# A helical minibinder against a DUF3168 domain-containing protein

The target was a small protein containing a DUF3168 domain, a domain of unknown function. Its binding site was a face of β-strands with flanking loops, where hydrophobic side chains lay among charged and polar ones, including several arginines.

Target sequence: MTTATTTVIAELARRVGVPVSSRMPGTPKPQAFIIVSRIGGGMEDWAIRGPRFLVECYAHTELDAEALAETVYEAWVRMRSGQIQSTTIDTLTRYDDPDPKLCRFQFTGGVRLLAH

Starting binder, 74 residues: MLELVKELLEAIKQRDLRASEIAAKKLMEELYKRGYWNERRILQHVIDAYVKNGDIKEDRDDLIFVAKEIAKLS

A model of the two together, with the target as the first chain:
């Protein structure tokens, strides 16, 4: 059995050229990477599951993070498979965080998955 | 940690952005102390969006979802 998060990570990873995971990578971190985190959506939808995710795109420079995020954003919009029927997406935003040494852009979005 | 989640959920029910932010920060500190660093990062995102956008339903629903997932860690 594959979780909604695992399904999304696998499909996104197929479409982008950087590591995709559900947790912050350990040290040393990749030059660029993506974290997909479940933030909502109901297992209560009996016909269609509609999970929602936070997608964070990290890189060492702001320009690289923005470029990665634009690539990932476009991949998300077009992402379809046997399980993934459609996607929704909110606005891509730069994440202003003074603590991390990495640059980050992020968006939230949903996926419509076939009910099991 | 369950008490902190209940505090956050009550603040959200009251639509009180400041109380929600305060409760979320307390919960983030507890998550950090317990080593749930990814969950802390996720909570920070959803509370920041909720506060920034001014109590819109989509952000409120996400924040509630995350809070309930954190409760399961107890």

All structures and outcomes here were computed, and no affinity was measured. Each variant carried one substitution and was compared with the current lead, meaning the best design up to that point.

The starting binder met the target through helices 3 and 4. Helix 3 ran from the target's R23 loop across the sheet, with the binder's H45 resting on target L54 and hydrogen bonding to Q106. Binder V46 on that helix, along with D62, F65 and V66 on helix 4, gathered around target I39.

## The R38–G40 strand and the R23 loop of the target

Once F65H was in the sequence, predicted affinity was far lower. The binder's F65 had lain against target R38, I39 and G40, and with histidine the complex could no longer be modelled with confidence. Glycine leaves a strand's backbone exposed to a flat ring, and the smaller, more polar imidazole was presumably a poor cover for it.

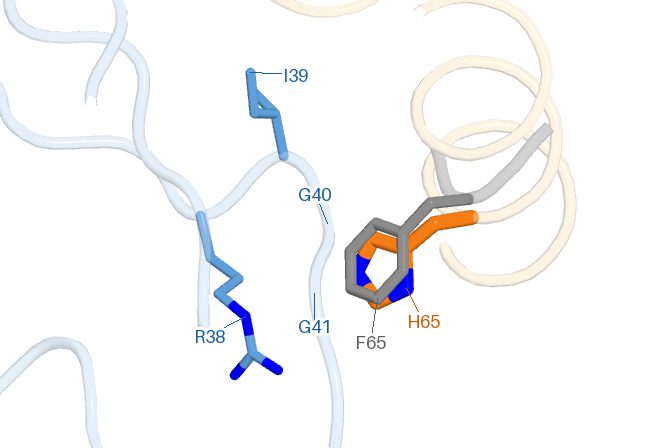
F65H near target R38, I39, G40 and G41, with the old side chain in gray, the new one in orange and target residues in blue. Here and below, any dashes link polar atoms that lie close in one sampled model; some don't hold up in repeat predictions, and the text doesn't count them.

The read on F65T was a large loss in predicted affinity. No reliable binding arrangement emerged. Threonine is short and branches close to the backbone, so it probably could not span the stretch of strand that the phenyl ring had covered.

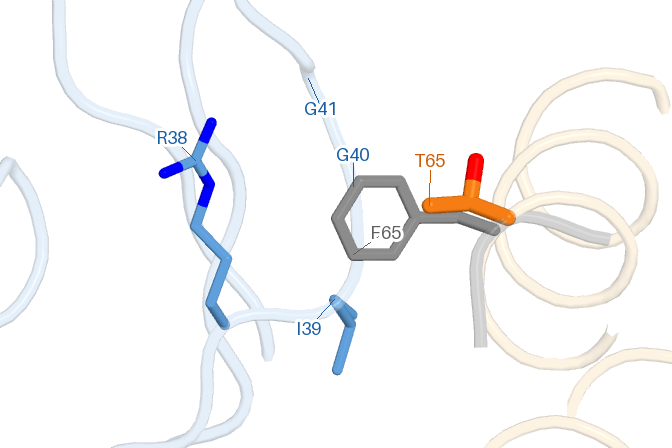
F65T beside target R38, I39, G40 and G41.

For F65L, the computed call was far worse. The binder's placement was again uncertain. Leucine is hydrophobic but has no flat face, which suggested that shape mattered here as well as nonpolar character.

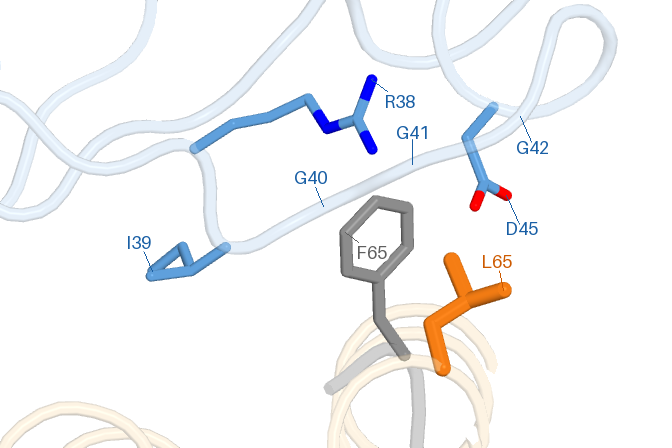
F65L with target residues R38 through G42 and D45.

With N38L in place, the binder was expected to bind far less well. Binder N38, on helix 3, had leaned on target R23 and hydrogen bonded to the backbone of M24. A leucine side chain cannot make that bond, a likely reason why this variant had no dependable pose.

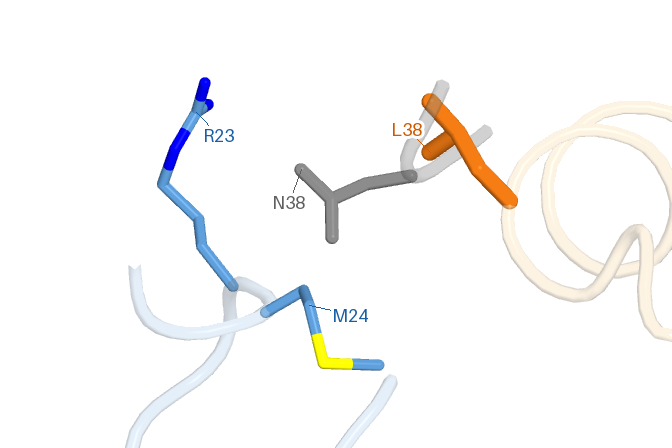
N38L next to target R23 and M24.

With F65D, the modelled binder held the target much less firmly. No trustworthy complex was obtained. Although target R38 was nearby, a small carboxylate that prefers to stay in water was apparently no replacement for a ring lying along the strand.

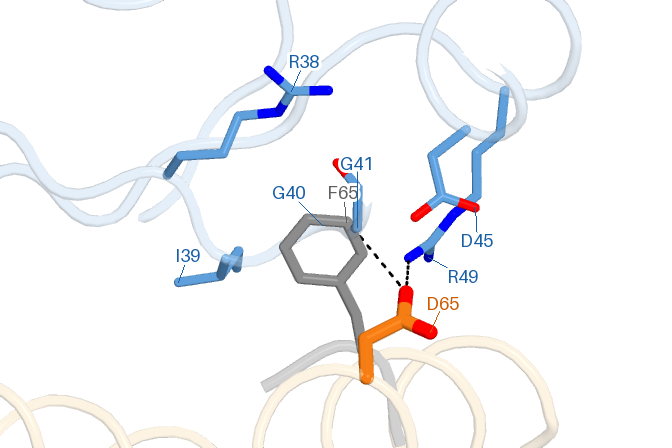
F65D with target R38 through G41, D45 and R49.

## Along the binder's helix 3

Once R41D was introduced, predicted affinity dropped sharply. Binder R41 had rested on target I35 and formed a salt bridge with E56, despite sitting close to the positive R104. The variant could not be placed with confidence. Aspartate gave up arginine's reach and would have brought a negative charge toward E56, which probably outweighed any relief near R104.

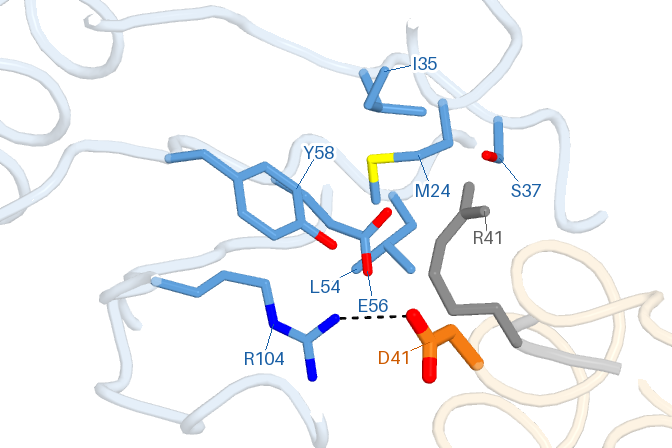
R41D among target residues including I35, E56, Y58 and R104.

I42T read as a loss in predicted affinity. Binder I42 had sat snugly on target S37, whereas threonine only grazed S37, R38, I39 and L54. Elsewhere, binder H45 gained contact with target T108, and binder R41 came off I35. The smaller, more polar side chain seemed to underfill this central position.

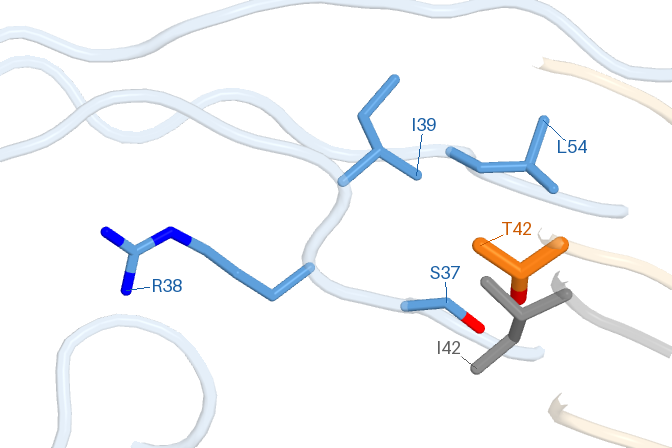
I42T facing target S37, R38, I39 and L54.

The computed call on E39W was worse. Binder E39 had formed a salt bridge with target R23, while tryptophan found no lasting contact. An indole can stack on arginine, but here the charge pair appeared to have been given up for nothing. The starting design remained the current lead.

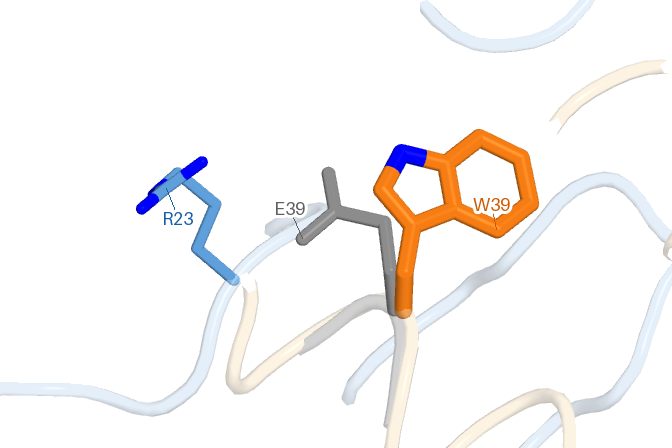
E39W near target R23.

## The periphery of the interface

With E58R in place, the binder was predicted to bind the target better. Binder E58, on helix 4, had made no consistent contact. Arginine formed a salt bridge with target D90 and lay against R52, although binder R41 lost its contact with I35. Arginines can stack despite their like charges, especially with an acid nearby, and the bridge to D90 plausibly paid for the repulsion. This variant became the current lead.

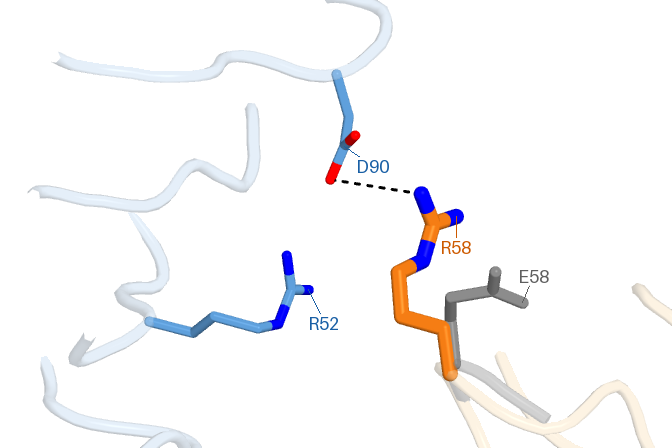
E58R with target R52 and D90.

With K6N, the modelled binder held the target about as firmly as the current lead. Neither lysine nor asparagine at this helix 1 position engaged the target, consistent with the neutral result. The substitution was not kept.

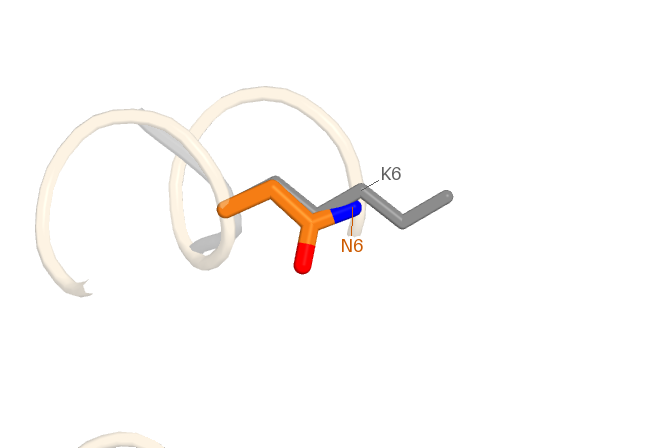
K6N, with no target residue close enough to be drawn.

Once D48M was in the sequence, predicted affinity was essentially unchanged. In the current lead, binder D48 on helix 3 hydrogen bonded to target Y95, and methionine made nonpolar contact with that tyrosine instead. Binder H45 also shifted, gaining target T108 while losing its hydrogen bond to E56 and its contact with Y95. The gains and losses seemed to cancel, and D48 stayed.

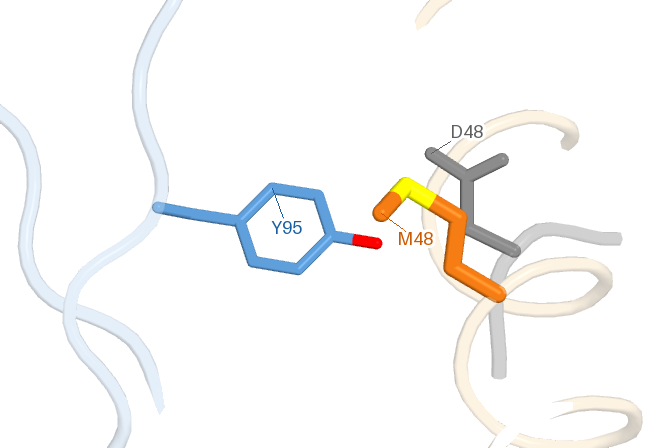
D48M beside target Y95.

The read on N38R was a steep fall in predicted affinity. Arginine gave up the hydrogen bond to the target's M24 backbone, bonded to the backbone of S22 instead, and brought a positive charge close to R23. Binder E39 lost its salt bridge with R23, and binder H45 traded target E56 and Y95 for T108. New contacts from binder R41 to target Y58 and from binder Q44 to target Y95 evidently did not compensate. Together with N38L, this suggested that the loop needed a short polar partner for the M24 backbone.

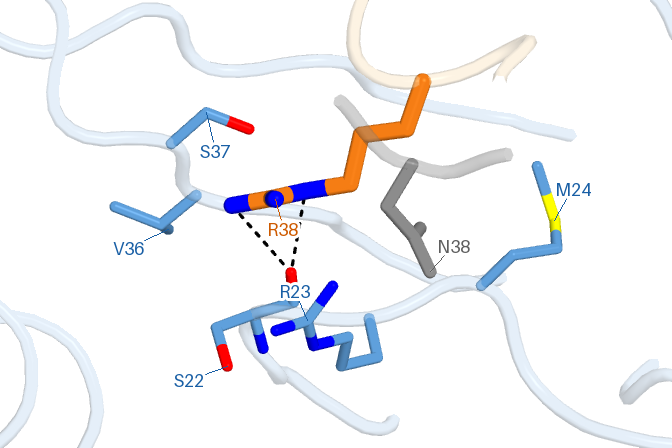
N38R with target S22, R23, M24, V36 and S37.

## Around target I39, and positions on helices 2 and 3

For D62E, the computed call was better. Both acids at this helix 4 position touched target I39 and formed a salt bridge with R52, and binder R41 regained its contact with I35. The extra methylene may have let the carboxylate meet R52 more comfortably, though the contacts alone did not settle the cause. The current lead now carried E58R and D62E.

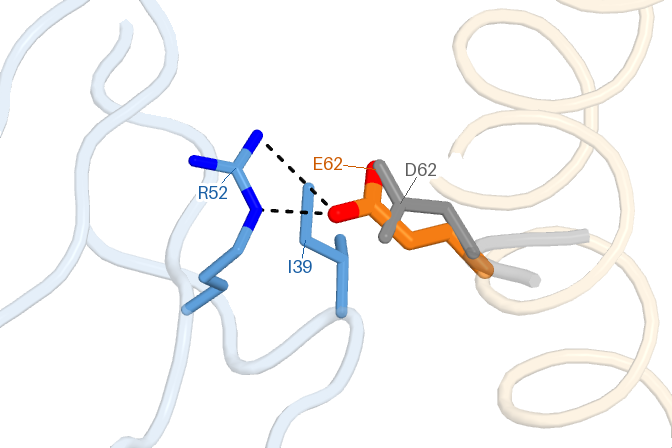
D62E with target I39 and R52.

With F65Y in place, the binder was expected to bind about equally well. Tyrosine covered target R38, I39 and G40 just as phenylalanine had. This supported the idea that the position needed a six-membered aromatic ring, with the hydroxyl adding little. F65 was retained.

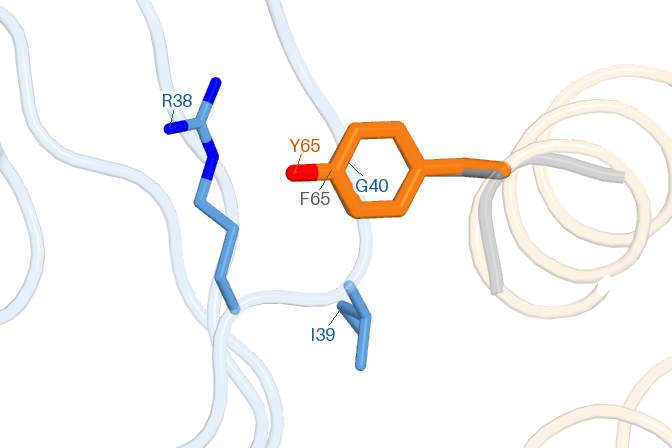
F65Y against target R38, I39 and G40.

With F65L, now made in the current lead, the modelled binder held the target far less firmly. This time there was a pose to inspect. Leucine reached only target G40, losing R38 and I39, and neighbouring binder V66 also came away from I39. The ring thus appeared to support the packing around it, and the improved background did not make up for its loss.

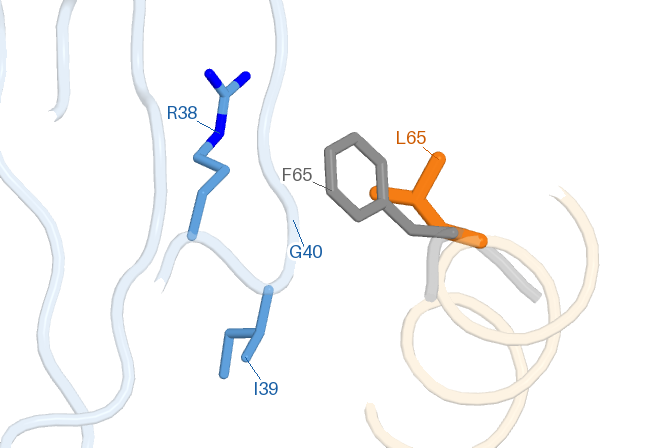
F65L near target R38, I39 and G40.

Once N38D was introduced, predicted affinity was higher. Aspartate kept asparagine's contact with target R23 and its hydrogen bond to the M24 backbone. It is nearly the same size, and its negative charge probably suited both a backbone NH and the nearby arginine, although no salt bridge was seen. Binder R41 again lost target I35, a contact that had come and gone without tracking the outcomes. N38D joined E58R and D62E in the current lead.

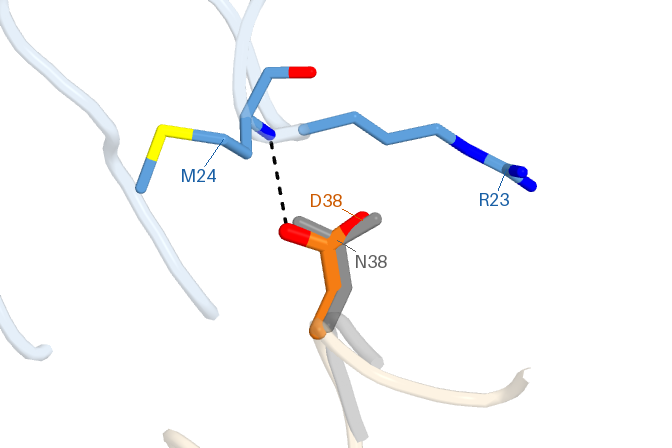
N38D next to target R23 and M24.

L17P read as no real difference in predicted affinity. Neither residue at this helix 2 position had a stable contact with the target. Proline can disrupt a helix, so a neutral binding prediction said little about its effect on folding stability. It was not carried forward.

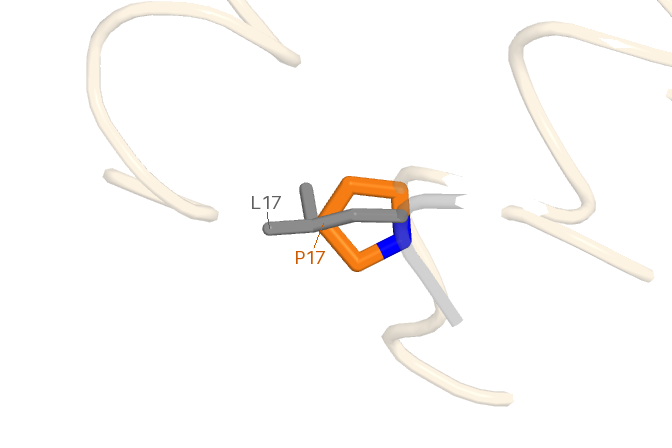
L17P, with no target residue near enough to be shown.

The computed call on E62V was worse. Valine still touched target I39 but could not form the salt bridge with R52. Since aspartate and glutamate had both made that bridge, nonpolar contact alone seemed insufficient here. E62 stayed.

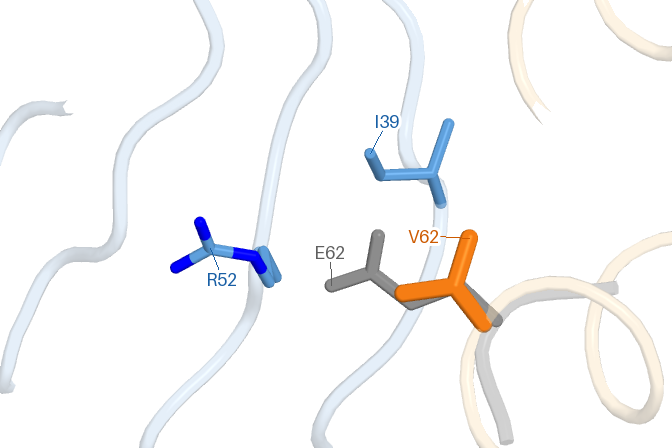
E62V with target I39 and R52.

## What the target wants from a binder

The best design carried N38D, E58R and D62E. It was predicted to bind far better than the starting design, and its interface was modelled with confidence.

Final binder sequence: MLELVKELLEAIKQRDLRASEIAAKKLMEELYKRGYWDERRILQHVIDAYVKNGDIKRDRDELIFVAKEIAKLS

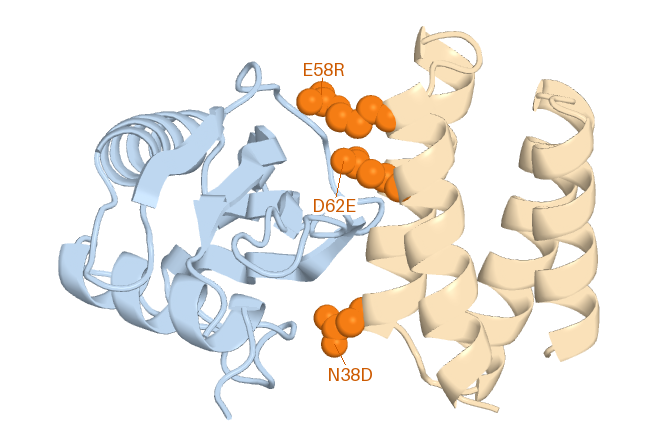
The whole final complex, with the target in pale blue, the binder in pale orange and the side chains that differ from the start as orange spheres.

The predictions favored a phenylalanine or tyrosine at binder position 65, lying along target R38, I39 and G40. They also preferred isoleucine to threonine at binder position 42, over target S37. Binder V46 and V66 completed the packing around target I39, and binder H45 met target L54 and Q106, but these three residues were never varied.

Around that core, the predictions favored charges matched to the target's. Binder position 38 did best with aspartate, short enough to bond to the target's M24 backbone and opposite in charge to R23. Arginine suited binder position 41, facing target E56, and position 58, reaching target D90. Binder position 62 called for an acid toward target R52, preferably glutamate. Glutamate also beat tryptophan at binder position 39, though its bridge to R23 was not among the final design's contacts. Binder position 48 accepted either aspartate or methionine against target Y95, and the substitutions at positions 6 and 17, away from the interface, made no real difference.

The changes to avoid, by these predictions, were histidine or a non-aromatic residue at binder position 65, leucine or arginine at 38, and charge reversal at 41, all of which carried large penalties. Shrinking the side chain at 42 or replacing the acid at 39 or 62 with a nonpolar residue cost less, but was still clearly disfavored.